Changing an antibody Fv against a Corynebacterium Knr4/Smi1-like protein

The target is a Knr4/Smi1-like domain-containing protein from Corynebacterium, possibly just one domain of it: MINLEDFAGFEDSYAFGKGSRLREIEAGFAEAPAWLPEDFKYLFTQCDRWALVGVEMFSPLPVPYSPDRRALTLNAEFHEDYPGHDDLFAAGEMGDNDYLVLQYVEDAVMCGYFNTEDEEWFGKKFPSLTAWAYACLKANGDPSV

The starting Fv, numbered sequentially along each chain: VH: QVQLQQSGAELVKPGASVKLSCKASGYSLYLFYIYWVKQRPGQGLEWIGEISPFLNRLNFNEKFKSKATLTVDKSSSTAYMQLSSLTSEDSAVYYCTRWGDKEYWGQGTLVTVSA VL: DIQMTQSPASLSVSVGETVTITCRASENIKDLVAWYQQKQGKSPQLLVYAASYLYDGVPSRFSGSGSGTQYSLKINSLQSEDFGSYYCQHQSKYPRTFGGGTKLEIK

This is the structural model for those sequences.
Amino acid sequence: MINLEDFAGFEDSYAFGKGSRLREIEAGFAEAPAWLPEDFKYLFTQCDRWALVGVEMFSPLPVPYSPDRRALTLNAEFHEDYPGHDDLFAAGEMGDNDYLVLQYVEDAVMCGYFNTEDEEWFGKKFPSLTAWAYACLKANGDPSV
Amino acid sequence: QVQLQQSGAELVKPGASVKLSCKASGYSLYLFYIYWVKQRPGQGLEWIGEISPFLNRLNFNEKFKSKATLTVDKSSSTAYMQLSSLTSEDSAVYYCTRWGDKEYWGQGTLVTVSA
Amino acid sequence: DIQMTQSPASLSVSVGETVTITCRASENIKDLVAWYQQKQGKSPQLLVYAASYLYDGVPSRFSGSGSGTQYSLKINSLQSEDFGSYYCQHQSKYPRTFGGGTKLEIK
């Protein structure tokens, strides 16, 4: 599980909002895949939006001025633009229209970077969103190198 | 306290360019979406475009794509909009605003294009 | 571009009355609409986002509703500080176009 307090002094991280109760978050993810992991959903009890090393992650609930930047809206846009990747969930947006994605594979959820131009993974894959997040902290930046 | 301070009024000739500034105090603009709005006297609001320096992303209303250039200077926490090839139709108040955890608007900059 | 048709263009009302302002989008905007208030000589201020979410600090007499292509802003029990101009804005696609505005005047 990700504790945002661990990132409070990290230059390439910021969090907006106070988060929401778990019941509200679960309602906001009602149309999400059932495999969506708790470390992603639980994050949004702590914030409404979190940015980490070039990735912006949004809660399932709308935020002011960018209600289209919530998780399910992001994913509707992602799957409309890149059909054939129904096994992926876009956890966050990156520059150059790339994404941080989650994928359910054999009872596990992998996390990694998805290049939209080539429609394929790039860099290192991580065994969870939590593993990716703390790898960013340990590397003091992008851990895929 | 976050404030957005916009540059002062501009009186310019047709065909010239003007660069408007929007300076944040108390934080960096680098991590935020900044967008610009035009309002002609006695008229409504027009969305010009937005910039996210963190995501290296620009989005424009097509009407303004060749008219406006948006930038952010990280070190000074200042967003800029340059308007080129000015005509009388560019005479307006221009607002900057920051998207994030809270709404912040600049006070507006009046641009007057007059021969 | 998505067109936002806002009505009425102006409205004369008294303090204590209830006001409804509407916006019609040229296509489904999936509740991605914001409402702003602009007092004369001031920058706009957000009132409602995502059709029905009240922005922090906005009085509960303001409410938003609608779906699909039809959206409304309602002001119950109008106060003297509520006079000014009101704008809807869609946020479903780029550009994020505004409605034409509604000027709310004291009767």

All structures here were predicted, and every binding outcome was computed from them rather than measured.

Trial 1. Heavy G100D/D101T changed neighbouring residues in CDR-H3. Gly100 had only grazed target Phe16, Arg49 and Pro64, while Asp101 lay against Phe16. When it came to this pair, predicted binding got worse, and the starting design remained the template. The variant could not be placed reliably, so there were no new contacts to read. Replacing glycine can restrict a loop, and threonine adds a branch near the backbone, but neither change was tested alone.

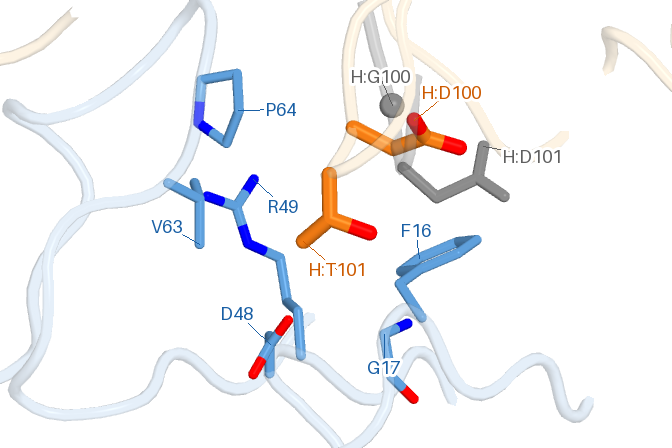
Heavy G100D/D101T near target Phe16, Arg49 and Pro64, with old side chains in gray, new ones in orange and target residues in blue. Only one of the repeated predictions is pictured each time, with dashes for its possible hydrogen bonds; the description keeps to bonds found in a majority of the models.

Trial 2. Heavy Y33Q/W99F replaced Tyr33 in CDR-H1, which hydrogen-bonded to target Glu56, and Trp99 in CDR-H3, which rested on target Tyr65 and Ser66. The prediction was a setback, and the template was kept. No dependable pose emerged. Glutamine can hydrogen-bond but lacks tyrosine's rigid reach, and phenylalanine offers less surface than tryptophan, so either could have loosened the fit.

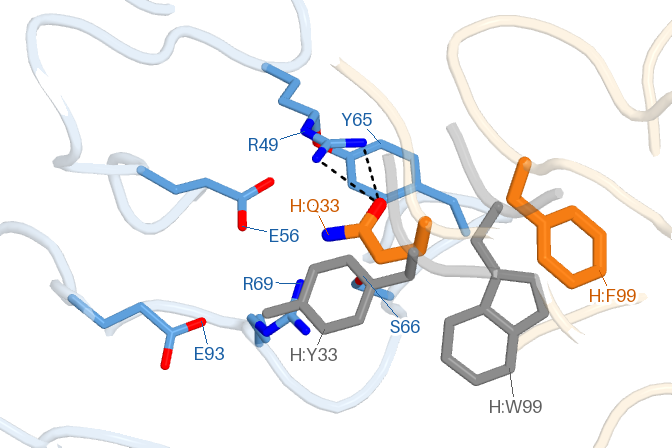
Heavy Y33Q/W99F with target Glu56, Tyr65, Ser66 and Glu93.

Trial 3. Heavy D101G went in with light L32Y/Q91V. Heavy Asp101 had touched target Phe16, light Leu32 (CDR-L1) had covered target Pro67 and Asp68, and light Gln91 (CDR-L3) had also met Pro67. Predicted binding went sharply downward, so the template stood. The modelled complex was too uncertain to interpret. Resizing both side chains around Pro67 may have spoiled a close fit, though the loss of Asp101 could matter as much.

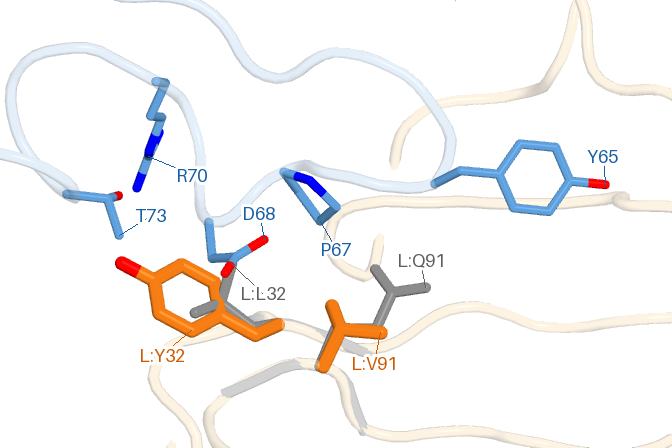
Light L32Y/Q91V, laid onto the template's pose, near target Pro67 and Asp68.

Trial 4. Heavy F54Y was paired with light K93R. Phe54 in CDR-H2 had sat against target Ala51 and Gly54, and Lys93 in CDR-L3 had no lasting contact. In this variant the predicted hold on the target was stronger, and it became the template. Tyr54 kept the old packing, extended it to target Asp12 and Tyr14, and hydrogen-bonded to the backbone of target Asp12, Leu52, Val53 and Gly54. Light Arg93 still had no steady partner, while an unfavourable approach of light Arg96 to target Arg69 disappeared. A hydroxyl beside exposed backbone is the likeliest explanation, although the changes were not separated.

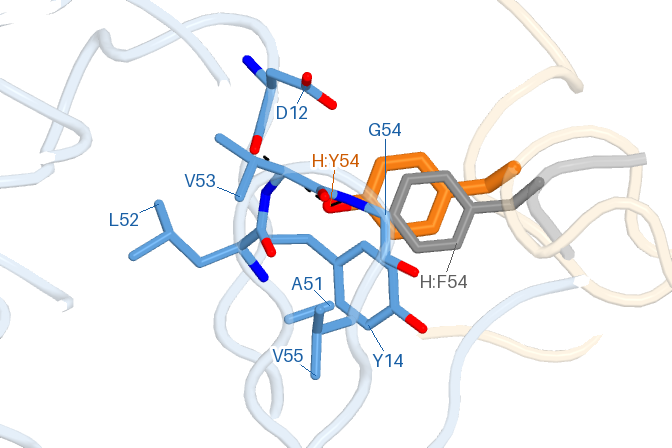
Heavy F54Y with target Asp12, Tyr14 and the stretch from Ala51 to Val55.

Trial 5. Heavy G100R/D101F came with light Y49H. Gly100 had brushed target Phe16 and Asp101 had leaned on it, while the light framework residue Tyr49 lay along target Pro62, Val63 and Pro64. With these changes, modelled binding got much worse, and the template stayed. There was no trustworthy pose. The larger CDR-H3 residues may have been crowded, with arginine also close to target Arg49, and histidine would give the proline-rich loop a smaller, more polar surface.

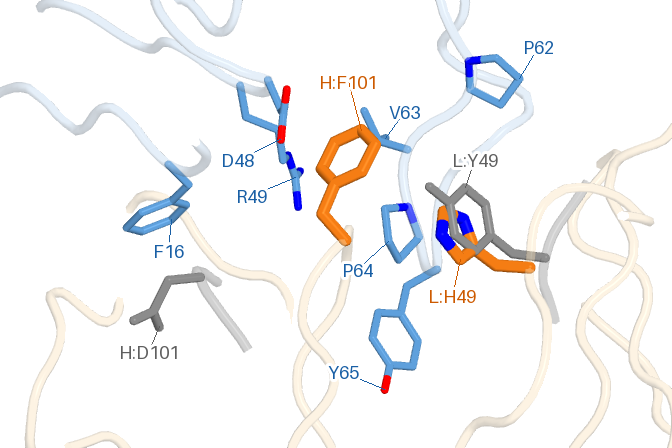
Heavy D101F and light Y49H, laid onto the template's pose, with target Phe16, Arg49 and Pro62 to Tyr65.

Trial 6. Heavy F32I/Y35N was combined with light Y49D. In CDR-H1, Phe32 had contacted target Phe16 and Tyr35 had contacted target Tyr65; light Tyr49 covered target Pro62 to Pro64. The computed result was a large setback, and none of the changes was kept. Again the binder found no reliable position. Every change removed an aromatic ring, and putting a charge against prolines and valine looks especially costly, though the blame cannot be divided.

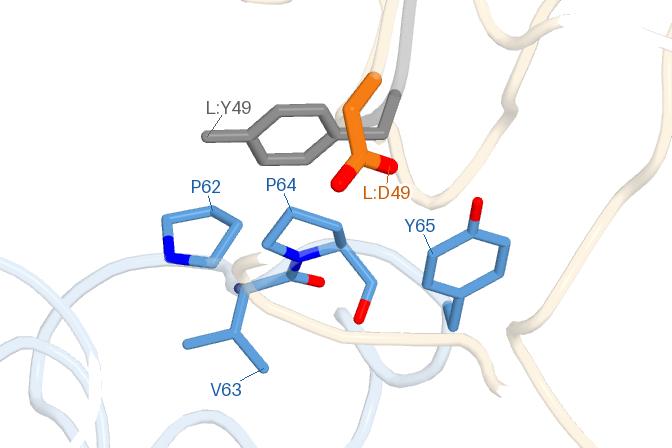
Light Y49D, laid onto the template's pose, beside target Pro62, Val63, Pro64 and Tyr65.

Trial 7. Heavy L31I/L55R went in with light P95T. Leu31 in CDR-H1 had touched target Tyr14. Leu55 in CDR-H2 had rested on target Glu56 and shared a backbone hydrogen bond with target Gly95, and light Pro95 in CDR-L3 had no stable contact. The direction of predicted binding was upward, making this the template. The pose shifted, and Ile31 now reached target Asp12 as well as Tyr14. Arg55 hydrogen-bonded to the target Val53 backbone, lay against Met94 and formed a salt bridge with Asp142. Light Thr95 made no steady contact, but light Arg93 gained a hydrogen bond to target Tyr99. Heavy Tyr35 left target Tyr65, and heavy Tyr54 gave up some earlier contacts. Arginine plausibly suits this acidic, backbone-rich patch better than leucine, but the gain belongs to the whole set.

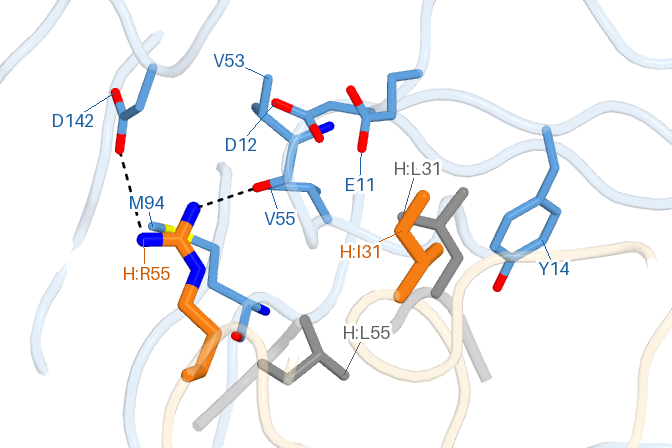
Heavy L31I/L55R, with the old binder laid onto the new pose, near target Asp12, Tyr14, Val53, Met94 and Asp142.

Trial 8. Heavy S52N was paired with light Y53W. Ser52 in CDR-H2 had no regular partner, and Tyr53 in CDR-L2 sat on target Pro62. Here the modelled hold was stronger, and both changes were carried forward. Trp53 stayed on Pro62, and Asn52 made no steady contact either. Elsewhere, heavy Tyr33 gained hydrogen bonds to target Arg69 and Glu93, while heavy Arg55 lost its salt bridge to Asp142. The benefit may have been indirect, through a better seating of the heavy chain.

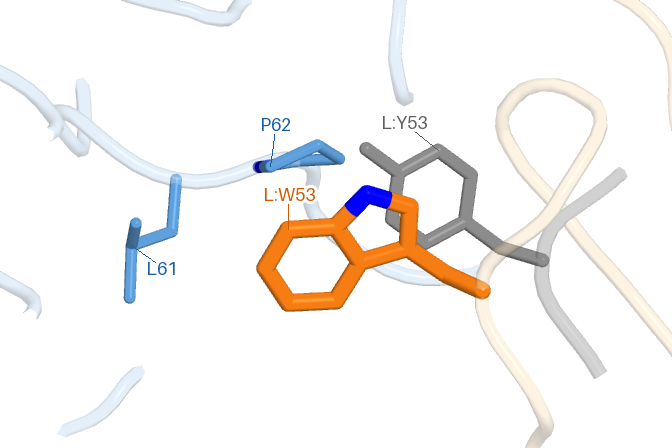
Light Y53W beside target Leu61 and Pro62.

Trial 9. Heavy Y54F/R55L and light R93K restored the starting residues at those positions. In the template, Tyr54 touched target Asp12 and Gly54 and hydrogen-bonded to the Val53 backbone. Arg55 bonded to the backbone of target Gly54, Glu93 and Asp96. Light Arg93 touched target Asp68, formed a salt bridge with the helix residue Glu77 and hydrogen-bonded to Tyr99. With the reversions, predicted binding got worse, so the template was retained. Phe54 and Leu55 still packed against the target but made no hydrogen bonds, and Lys93 only skimmed its neighbours. This suggests that the polar contacts, taken together, supplied something packing could not replace.

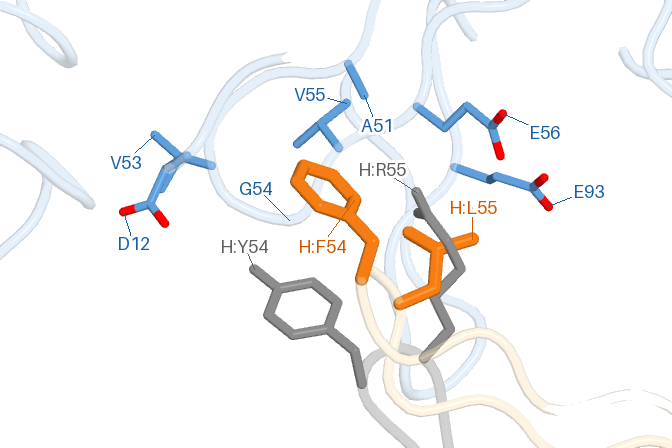
Heavy Y54F/R55L with target Asp12, Val53, Gly54, Glu56 and Glu93.

Trial 10. Heavy D101W was tested alone, replacing the aspartate that lay against target Phe16. In short, the prediction was a major setback, and Asp101 stayed. Trp101 actually touched more of the target: Phe16, Asp48, Arg49, Val63 and Pro64. However, heavy Ile31 lost target Asp12, heavy Phe32 lost Tyr14, and heavy Tyr33 lost its bond to Glu93. Heavy Arg55 also came close to the like charge of target Arg69. The big ring probably disturbed the surrounding fit. Since variants with threonine, glycine or phenylalanine here also fared worse, aspartate itself may matter, perhaps for loop shape or for its charge near target Arg49.

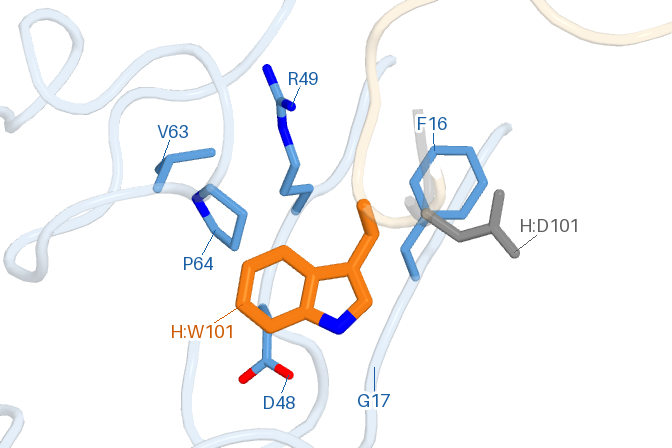
Heavy D101W among target Phe16, Asp48, Arg49, Val63 and Pro64.

Trial 11. Heavy Y35D/G100D was combined with light R93P. Tyr35 was by now hardly touching target Tyr65, Gly100 made a backbone hydrogen bond to target Arg49, and light Arg93 engaged target Asp68, Glu77 and Tyr99. Predicted binding showed no clear movement either way, and the template was not replaced. Asp35 had no steady contact, Asp100 kept the Arg49 bond and added packing on Phe16, and Pro93 retained only Asp68. Gains may have offset losses, or the Arg93 salt bridge may be worth less than it looks. The tolerance of Asp100 here also casts some suspicion on D101T in trial 1.

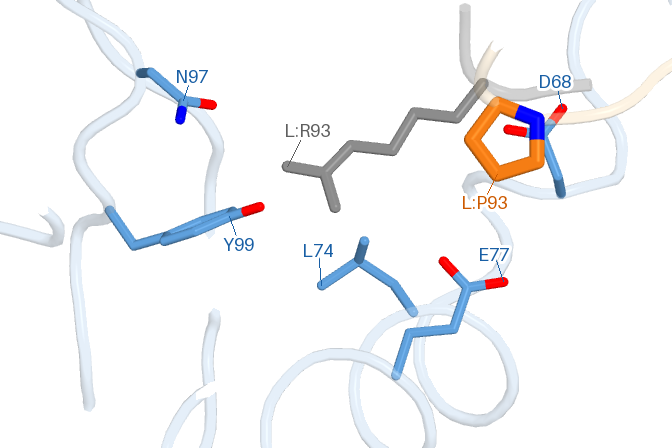
Light R93P with target Asp68, Glu77 and Tyr99.

Trial 12. Light W53H was a lone change to the tryptophan resting on target Pro62. The variant's hold on the target was predicted to be stronger, and it became the template. His53 kept the Pro62 contact. Heavy Tyr27 now reached target Phe16, and heavy Tyr54 exchanged its bond to the Val53 backbone for packing on Gly95 and a backbone bond with Asp96. Heavy Tyr33 lost its bond to target Arg69. A small ring evidently sufficed at Pro62, but the local contacts do not explain why it did better.

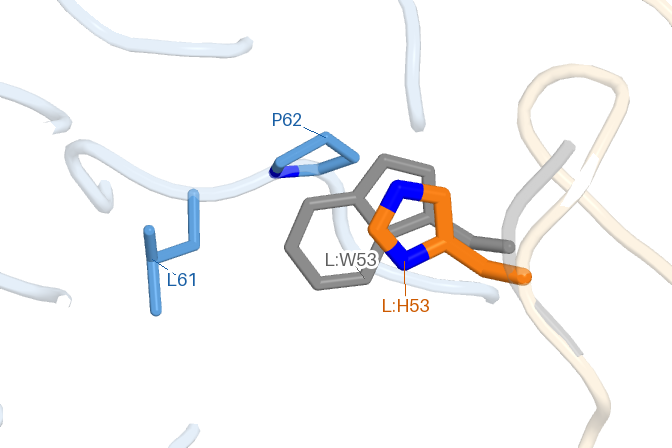
Light W53H next to target Leu61 and Pro62.

Trial 13. Heavy Y33L was paired with light S92R. Tyr33 had hydrogen-bonded to target Glu93, and Ser92 in CDR-L3 had just grazed target Asp68. For this pair, computed binding got far worse, leaving the template in place. The pose shifted, with Leu33 scarcely reaching Glu93 and Arg92 forming a salt bridge to target Glu77. Heavy Tyr27 lost target Phe16, and heavy Tyr54 moved off Gly95 and Asp96. Leucine cannot supply tyrosine's hydrogen bond, but the new arginine may also have pulled the binder out of position.

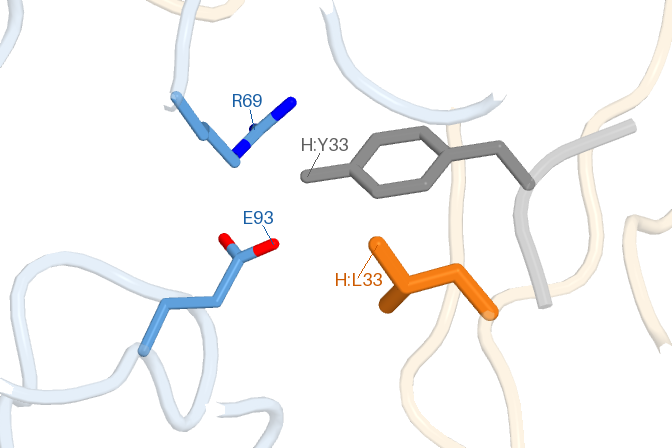
Heavy Y33L with target Arg69 and Glu93.

Trial 14. Heavy Y33Q and light Y49D replaced the tyrosine bonded to target Glu93 and the tyrosine lying along target Pro62 to Pro64. The predicted outcome was a severe setback, and the template was kept. No credible pose was found. Both changes had appeared in earlier variants that lost ground, which suggests that these tyrosines are anchors, though neither was ever changed alone.

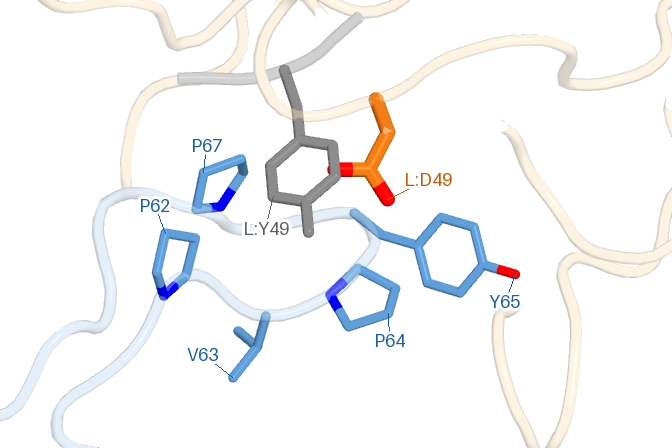
Light Y49D alongside target Pro62, Val63, Pro64, Tyr65 and Pro67.

Trial 15. Heavy Y27N/F32I changed CDR-H1, where Tyr27 touched target Phe16 and Phe32 spanned target Tyr14, Phe16 and Arg49. Predicted binding moved downward, and the template stood. Asn27 had no lasting contact, Ile32 kept only Tyr14, and heavy Tyr33 lost its bond to Glu93. The target's aromatic strand residues probably favour broad rings, which these smaller side chains could not imitate.

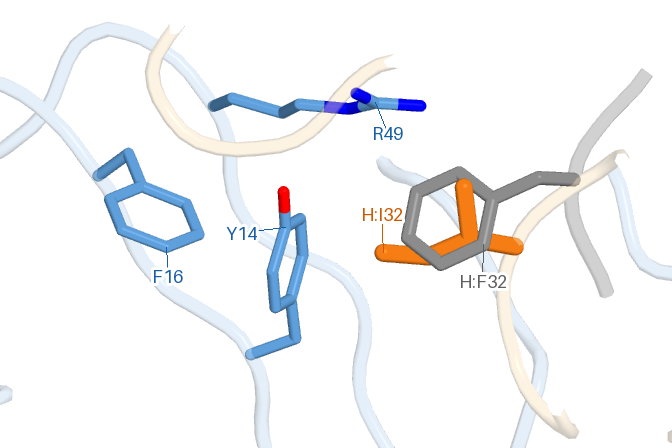
Heavy F32I with target Tyr14, Phe16 and Arg49.

The best design overall was the template from trial 12, carrying heavy L31I/S52N/F54Y/L55R and light Y53H/K93R/P95T. Its interface was modelled with confidence, and its predicted binding was far better than that of the starting design.

Its sequence: VH: QVQLQQSGAELVKPGASVKLSCKASGYSLYIFYIYWVKQRPGQGLEWIGEINPYRNRLNFNEKFKSKATLTVDKSSSTAYMQLSSLTSEDSAVYYCTRWGDKEYWGQGTLVTVSA VL: DIQMTQSPASLSVSVGETVTITCRASENIKDLVAWYQQKQGKSPQLLVYAASHLYDGVPSRFSGSGSGTQYSLKINSLQSEDFGSYYCQHQSRYTRTFGGGTKLEIK

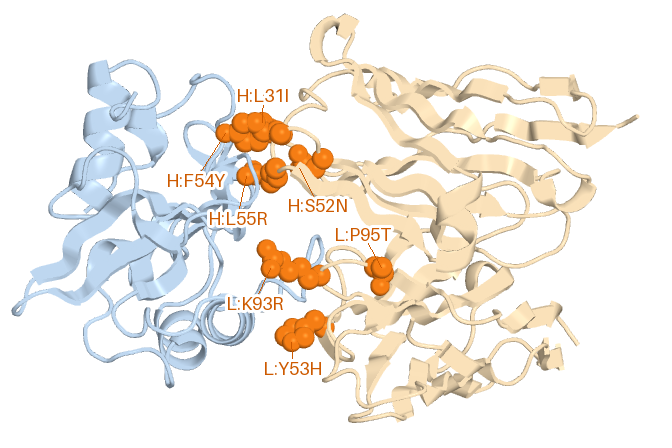
The whole final complex, with the target in pale blue, the binder in pale orange and side chains that differ from the start as orange spheres.

The predictions favour aromatic cover for two patches on this target. Heavy Tyr27 and Phe32, helped by Ile31 and Asp101, covered target Tyr14 and Phe16. Light Tyr49, Tyr55 and His53, with heavy Trp99, lined target Pro62 to Tyr65, while light Leu32 and Gln91 met Pro67. Light position 53 did better with histidine than with tryptophan.

Around target Gly54 and Glu93 to Asn97, the predictions favour side chains that can both pack and hydrogen-bond: heavy Tyr33, Tyr54 and Arg55. Light Arg93 complemented target Glu77 and Tyr99, though a variant without it did about as well. Most of these preferences rest on grouped changes.

The clearest thing to avoid is tryptophan in place of heavy Asp101, and no variant that replaced that aspartate held its ground. The predictions also argue against a charge at light 49 and against removing the rings at heavy 32 and 33. New contacts were no guarantee of better predicted binding when established ones were lost along the way.